User: How does a small protein grip a surface where exposed leucines and phenylalanines lie among charged and polar side chains? My target is a cyclic nucleotide-binding domain protein from Bacteroidia, and the binder is a helical miniprotein of 90 residues.

Target: MDRDILQKRRSDILNQYVTLTENELKKLDDVSLLRHVEKEQILIGSSQAARNMIFFARGYLRFFHYLEDGTEITSDFYFAPGFVTSFTSFVSGKPTNVNVQAMTDMEVLSIEREQLLRLYDDSHNIERAGRILTEQFAMNSELHLFSLLNYPAERRYLELFEQHPEYINQIPLKYLASYLGIKQETLSRIRKKLLRK

Starting binder: SEYQAHMAQIAHTIELLIAWYYMLGLSMKEIHQRIYDFVKLLIDIMSKKGSPLAKRQLKALKEIKKYLEENKDNFTIHNLHKFIEKLINQ

Predicted starting complex, target first:
Amino acid sequence: MDRDILQKRRSDILNQYVTLTENELKKLDDVSLLRHVEKEQILIGSSQAARNMIFFARGYLRFFHYLEDGTEITSDFYFAPGFVTSFTSFVSGKPTNVNVQAMTDMEVLSIEREQLLRLYDDSHNIERAGRILTEQFAMNSELHLFSLLNYPAERRYLELFEQHPEYINQIPLKYLASYLGIKQETLSRIRKKLLRK
Amino acid sequence: SEYQAHMAQIAHTIELLIAWYYMLGLSMKEIHQRIYDFVKLLIDIMSKKGSPLAKRQLKALKEIKKYLEENKDNFTIHNLHKFIEKLINQ
């Protein structure tokens, strides 16, 4: 996916939240780097502060962390198009234990934290877009949490299937089972039950 | 385990709420109060359920609430995160 297409998809999303002038969009574009990300690449590791705000227009990501015994727990999936970082780490400048991994090959637009923070200082509208973006991620996470607390894994799997049909069948069973909090055998049975030939 | 997956997602949501409140310019005292109120909401939701999972989650949420009460004047995002990690490992 070329840079101009990525830039347009990003601006379309941001303009849902705030009206950015052409000059503001140019300032944002000027600090954006196009990068290719390989499938399974760790975009944000837990040992370091999040250094980048990342936009992706295709594919999906997972959030995971390690328990003390080395067990890996998948806590979320983010599906294109959208923004990603470790938001607490990005805002505070301090590390967290969350890892963010590309589950597909993708092209991304990446902005370094310090460059984005300078744009926040220089543009009220860019700062407002960042605040609204963080708000949207917090609210979406809250909704997913309420679903998790109120509904069984089978229903939560069906919601993912309905919302992200292009990605749900690509997710490795081990990560999806971890996210749903069930064994892979149970997930396999749920998938077979709910899929139609 | 389902408990660990749920607690990890609770931690993730709390972190996003903290990031949002930080972007709003709230003080650490105000962030503490917002997170405390959110934990109380989760306790209310889980108190209405009777499953062994729900009881285990409720116990963990009450420990987070107690932690927030005991650390009102020295609340940090880092220390809350570390405390929740301990609960995930249980």

Model: It has to cover greasy surface without stranding polar groups away from water. Every structure and binding effect here is computed, with no experiment behind it. Each design is compared with the reference, the best binder so far.

User: In the binder's fourth helix, Asn89 touches target Leu67 and hydrogen-bonds to the Glu68 backbone. What does Asn89→His do?

Model: It is predicted to be harmless, with no gain, so the reference stays. Histidine rests against target Glu68 and Asp69, while binder Leu24 loses contact with target Arg131. The hydrogen bond appears dispensable.

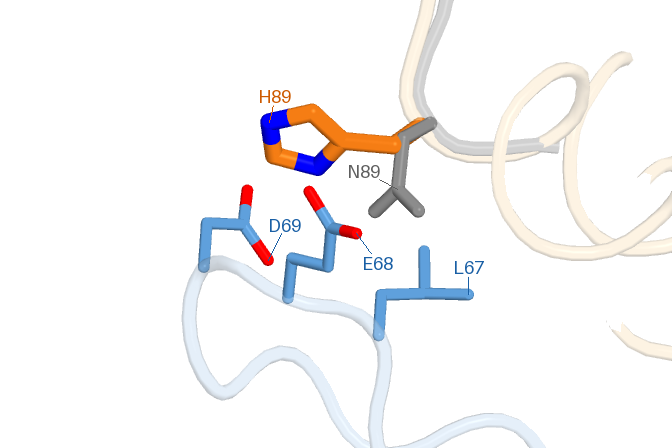
Asn89→His, with the old side chain gray, the new one orange, and target Leu67, Glu68 and Asp69 blue. Here and below, any dashes link polar atoms that lie close in one sampled model; the description keeps to bonds found in a majority of the models.

User: On the same helix, Glu85 hydrogen-bonds to target Asn97. What about Glu85→Asp?

Model: The prediction is neutral, and the swap is not kept. The shorter acid loses Asn97 and only grazes target His65, and binder Asn89 loses its hydrogen bond. These links seem to contribute little.

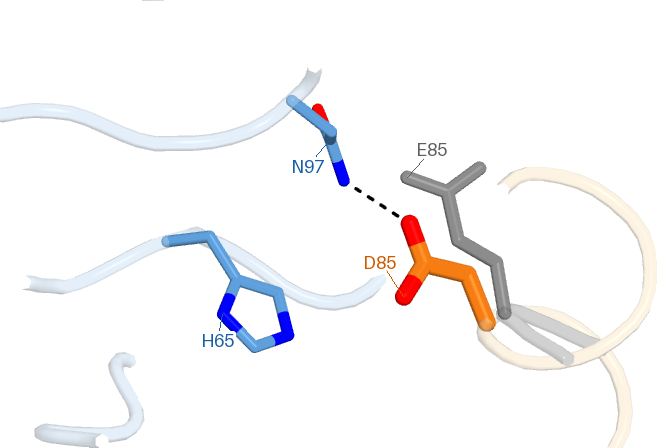
Glu85→Asp beside target His65 and Asn97.

User: Leu17, in the binder's first helix, just brushes target Ala138. How does Leu17→Lys fare?

Model: It is predicted to be helpful, and this design becomes the reference. Lysine forms a salt bridge with target Glu142, probably putting an underused position to work. Binder Gln9 also shifts from target Ser75 and Tyr179 toward Ser141, His144 and Leu145, which may contribute.

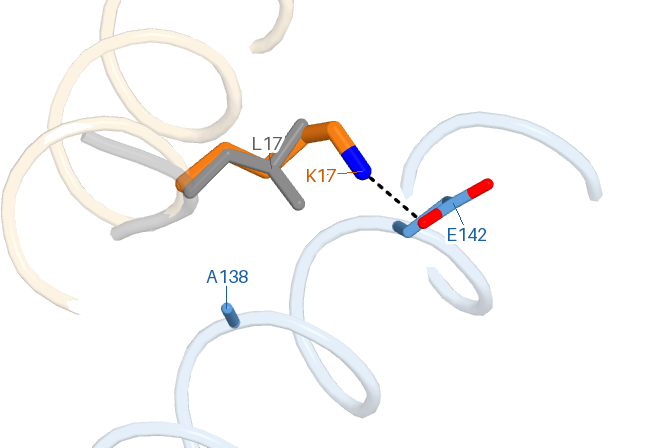
Leu17→Lys with target Ala138 and Glu142.

User: Its neighbour Leu16 nestles against target Phe87, Phe137 and Ala138. What happens with Leu16→Lys?

Model: That swap is predicted to be very harmful, so leucine stays. Lysine finds a salt bridge to target Asp76 and a hydrogen bond to Tyr78, but leaves Phe87. The binder also loses Glu15's backbone bond to target Thr88 and His81's contact with target Asn97. The new polar links probably cannot repay the cost of burying a charge among aromatic rings.

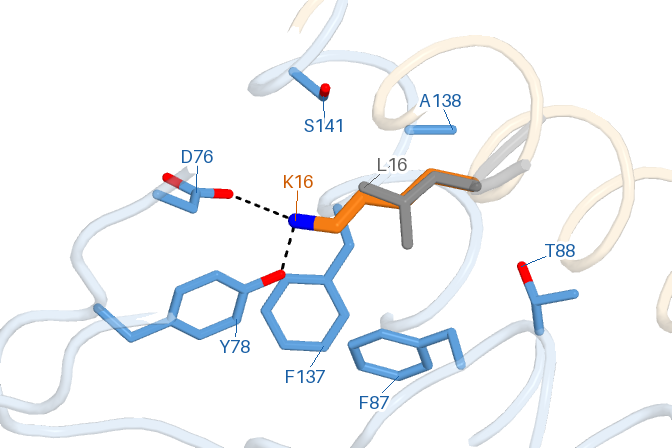
Leu16→Lys among target Asp76, Tyr78, Phe87, Phe137 and Ala138.

User: Earlier in that helix, Ala5 skims target Ile73, Leu148, Ser178 and Gly181. And Ala5→Trp?

Model: Harmless is the prediction, with no reason to keep it. Tryptophan spreads over target Ile73, Leu148 and Tyr179 through Gly181, and hydrogen-bonds to the Ser178 backbone. Binder Gln9 meanwhile loses target Ser141, His144 and Leu145, so gains and losses may cancel.

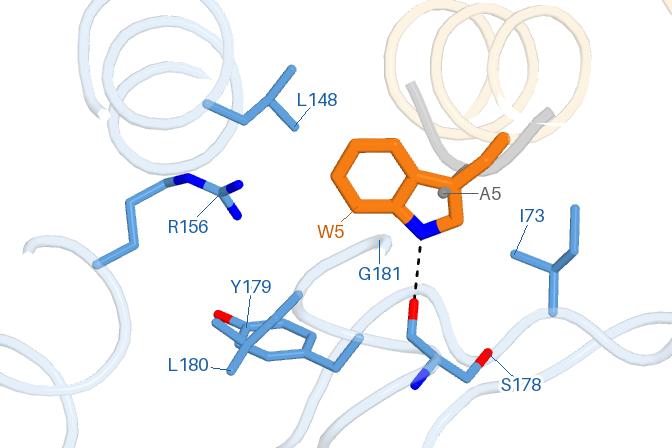
Ala5→Trp near target Ile73, Leu148 and Ser178 through Gly181.

User: Lys49, in a binder loop, hydrogen-bonds to target Asn150 and the Leu149 backbone. What does Lys49→Asn do?

Model: It is predicted to be harmful, and lysine is retained. Asparagine makes neither bond and scarcely reaches Leu149, likely because it is too short.

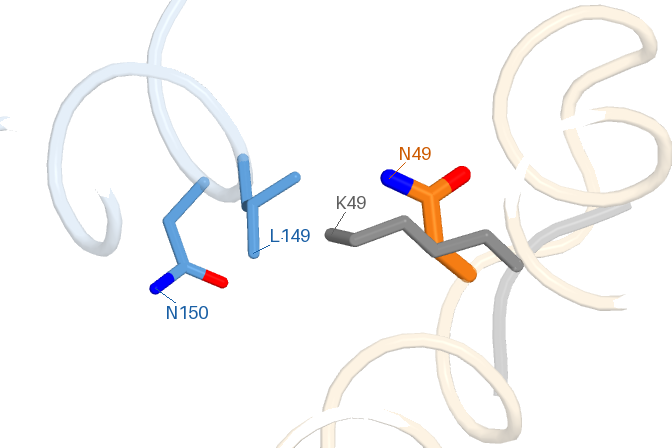
Lys49→Asn beside target Leu149 and Asn150.

User: Back in the first helix, binder Ala8 sits against target Ile73. What about Ala8→Val?

Model: This one is predicted to be helpful, and Val8 joins Lys17 in the reference. Valine keeps Ile73 and also reaches target His65, plausibly filling a small gap with a side chain that has little flexibility to lose.

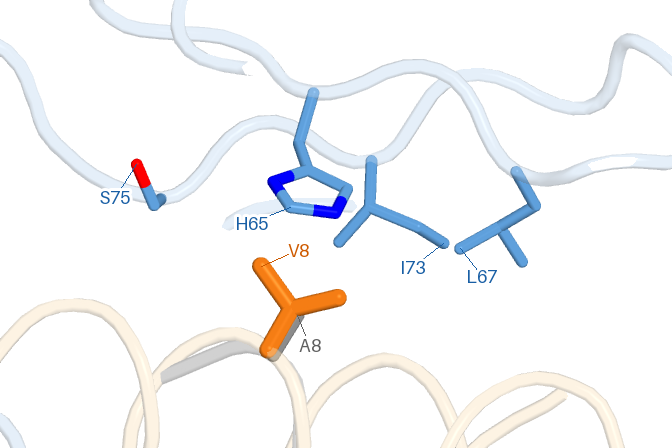
Ala8→Val with target His65, Leu67, Ile73 and Ser75.

User: His81, in the binder's fourth helix, leans on target Asn97. How does His81→Met compare?

Model: Predicted binding is about unchanged, and histidine stays. Methionine finds no lasting partner on the target, suggesting that the contact with Asn97 matters little.

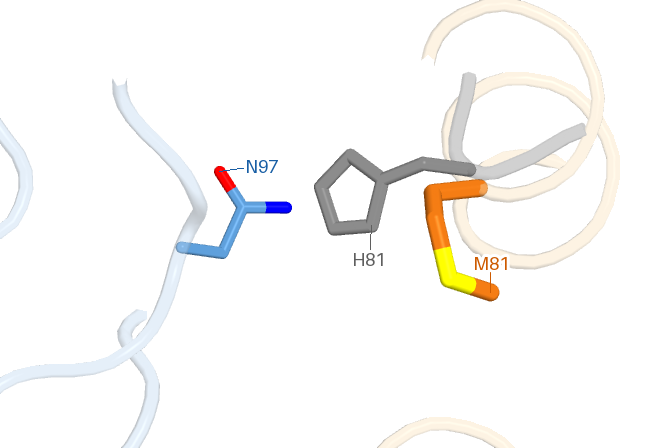
His81→Met near target Asn97.

User: Binder Asn89 still touches target Glu68 and bonds to its backbone. What of Asn89→Val?

Model: It is expected to be harmless and is not carried forward. Valine only brushes target Leu67 and Glu68. As with histidine here, losing the hydrogen bond has no evident cost.

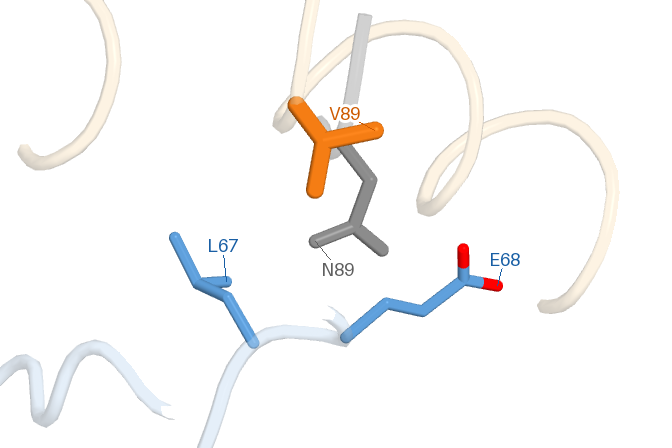
Asn89→Val beside target Leu67 and Glu68.

User: His6, in the binder's first helix, lies against target Leu148. Does His6→Lys matter?

Model: The swap is predicted to be neutral, leaving the reference as it is. Lysine contacts both Leu148 and Leu149 of the target, but binder Gln9 loses its hydrogen bond to target His144, perhaps an even trade.

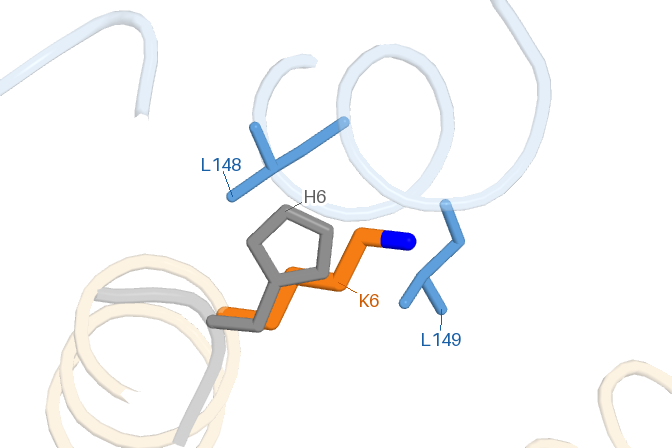
His6→Lys with target Leu148 and Leu149.

User: Returning to binder Lys49 and its bonds to target Leu149 and Asn150, what about Lys49→Ile?

Model: A harmful effect is predicted, so lysine stays. Isoleucine hardly meets Leu149, and its side chain cannot hydrogen-bond. Both a shorter polar residue and a hydrophobic one fall short, suggesting that this position needs reach together with a donor group.

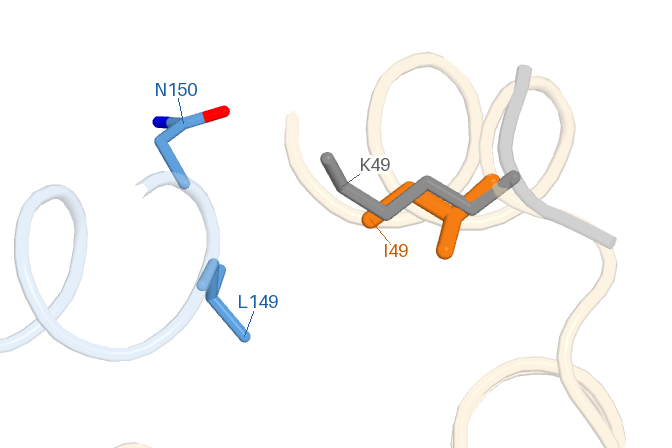
Lys49→Ile near target Leu149 and Asn150.

User: Leu42, in the binder's second helix, presses on target Leu145. What follows from Leu42→Asp?

Model: It is predicted to be severely harmful and is dropped. No reliable bound arrangement emerges, so new contacts cannot be described. A carboxylate facing leucine would likely shed water without gaining a partner.

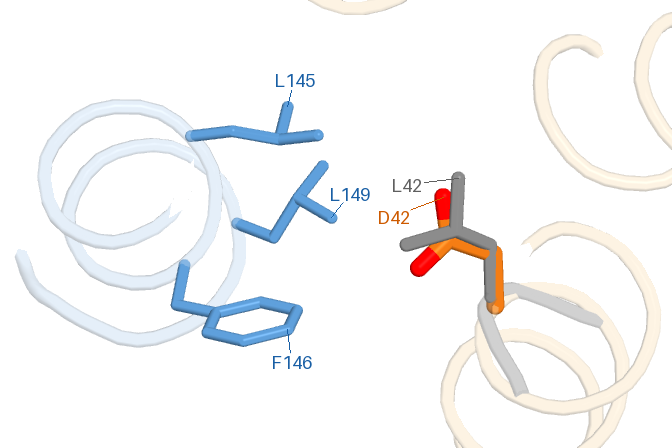
Leu42→Asp overlaid on the reference pose, with target Leu145, Phe146 and Leu149.

User: Gln57, in the binder's third helix, only grazes target Leu149. And Gln57→Leu?

Model: The swap is predicted to be helpful, so the reference now carries Val8, Lys17 and Leu57. Leucine also makes just a glancing contact with Leu149, and the contacts do not explain the gain.

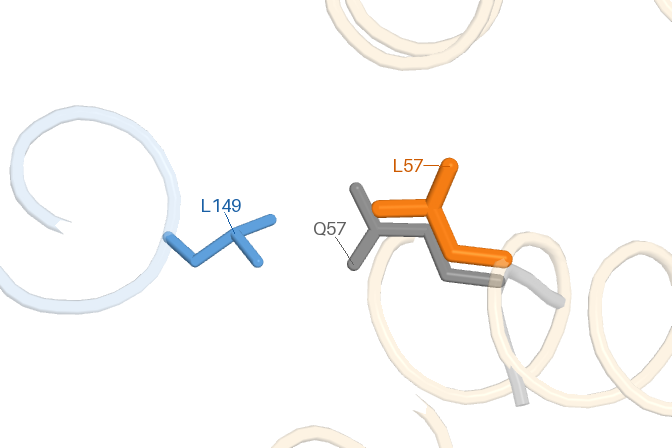
Gln57→Leu beside target Leu149.

User: With binder His6 still against target Leu148, how does His6→Phe do?

Model: It comes out as harmless in the prediction, and is not adopted. The ring touches target Leu148, Leu149 and Gly181, while binder Gln9 again loses its bond to target His144. As with lysine here, wider contact brings no net benefit.

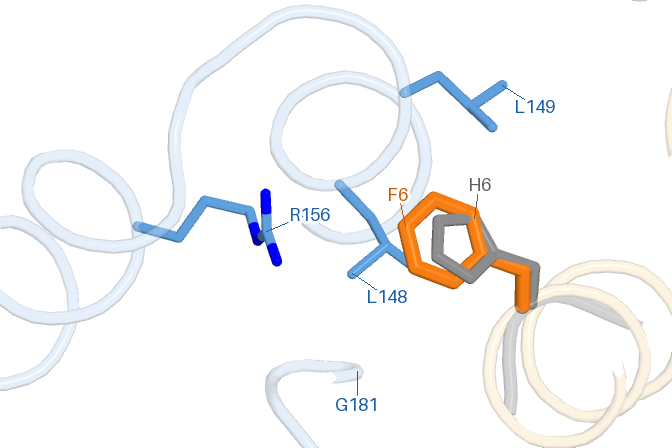
His6→Phe among target Leu148, Leu149, Arg156 and Gly181.

User: Binder Leu42 still covers target Leu145. What does Leu42→Asp do in this newer reference?

Model: Again it is predicted to be very harmful, and leucine stays. The binder cannot be placed with confidence, so Leu57 offers no rescue, consistent with a need for nonpolar surface at position 42.

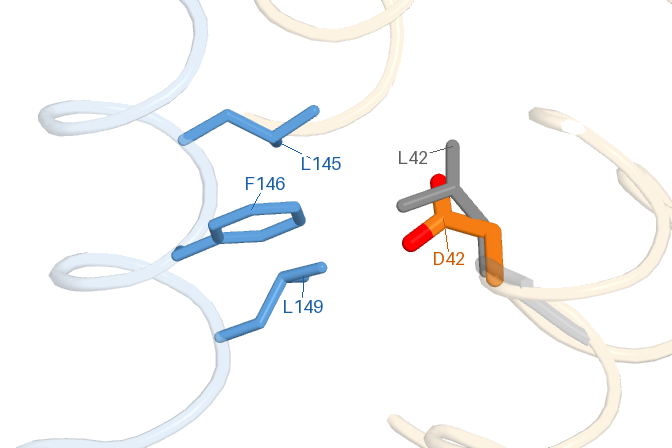
Leu42→Asp superimposed on the reference pose, near target Leu145, Phe146 and Leu149.

User: Gln9, in the binder's first helix, hydrogen-bonds to target Ser141 and His144 and touches Leu145 and Leu148. What about Gln9→Lys?

Model: No real change is predicted, so glutamine remains. Lysine keeps those neighbours and the Ser141 bond, trading the His144 bond for one to the target's Ser75 backbone and a salt bridge with Asp76. The cost of taking its charge out of water may offset the new links.

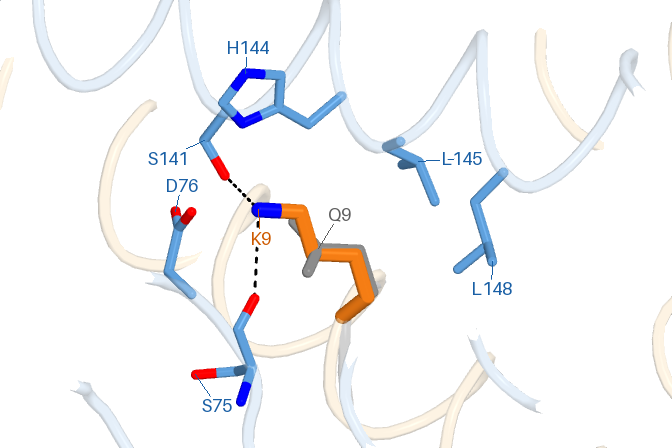
Gln9→Lys with target Ser75, Asp76, Ser141, His144, Leu145 and Leu148.

User: Binder His81 now hydrogen-bonds to both the backbone and side chain of target Asn97. How does His81→Met fare here?

Model: It is once more predicted to be harmless, and the reference holds. Methionine only skims Asn97, so even these hydrogen bonds seem to add little, perhaps because water can replace them.

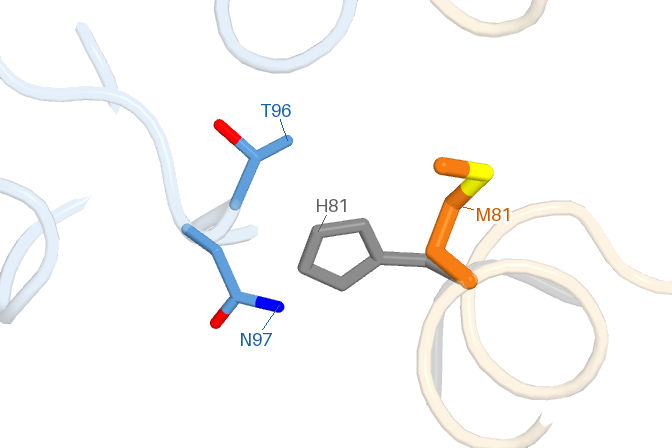
His81→Met beside target Thr96 and Asn97.

User: Which design is best overall, and what does this target want from a binder?

Model: The best is Ala8→Val/Leu17→Lys/Gln57→Leu, predicted to be far better than the start, with a confidently modelled interface.

Its sequence: SEYQAHMVQIAHTIELKIAWYYMLGLSMKEIHQRIYDFVKLLIDIMSKKGSPLAKRLLKALKEIKKYLEENKDNFTIHNLHKFIEKLINQ

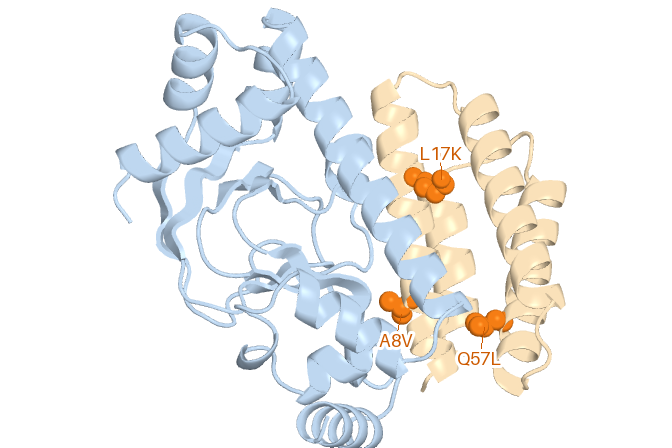
The whole complex, with the target pale blue, the binder pale orange, and the side chains changed by Ala8→Val/Leu17→Lys/Gln57→Leu as orange spheres.

The predictions favor a hydrophobic centre carried by the binder's first and second helices: Leu16 against target Phe87 and Phe137, and Leu42 against target Leu145. Binder Thr13, Trp20, Met23 and Phe38 also line the interface, though no swap tests them. Around that centre, they favor a compact valine at position 8, a lysine at 17 facing target Glu142, and a long hydrogen-bond donor at 49. Leucine is preferred to glutamine at 57, for unclear reasons.

Binder positions 5, 6, 9, 81, 85 and 89 tolerate the swaps tried without improving, so added contacts alone are a poor guide. The changes to avoid, on these predictions, are putting a charge at 16 or 42, even when a salt bridge is available, and giving up the reach and hydrogen bonds of Lys49.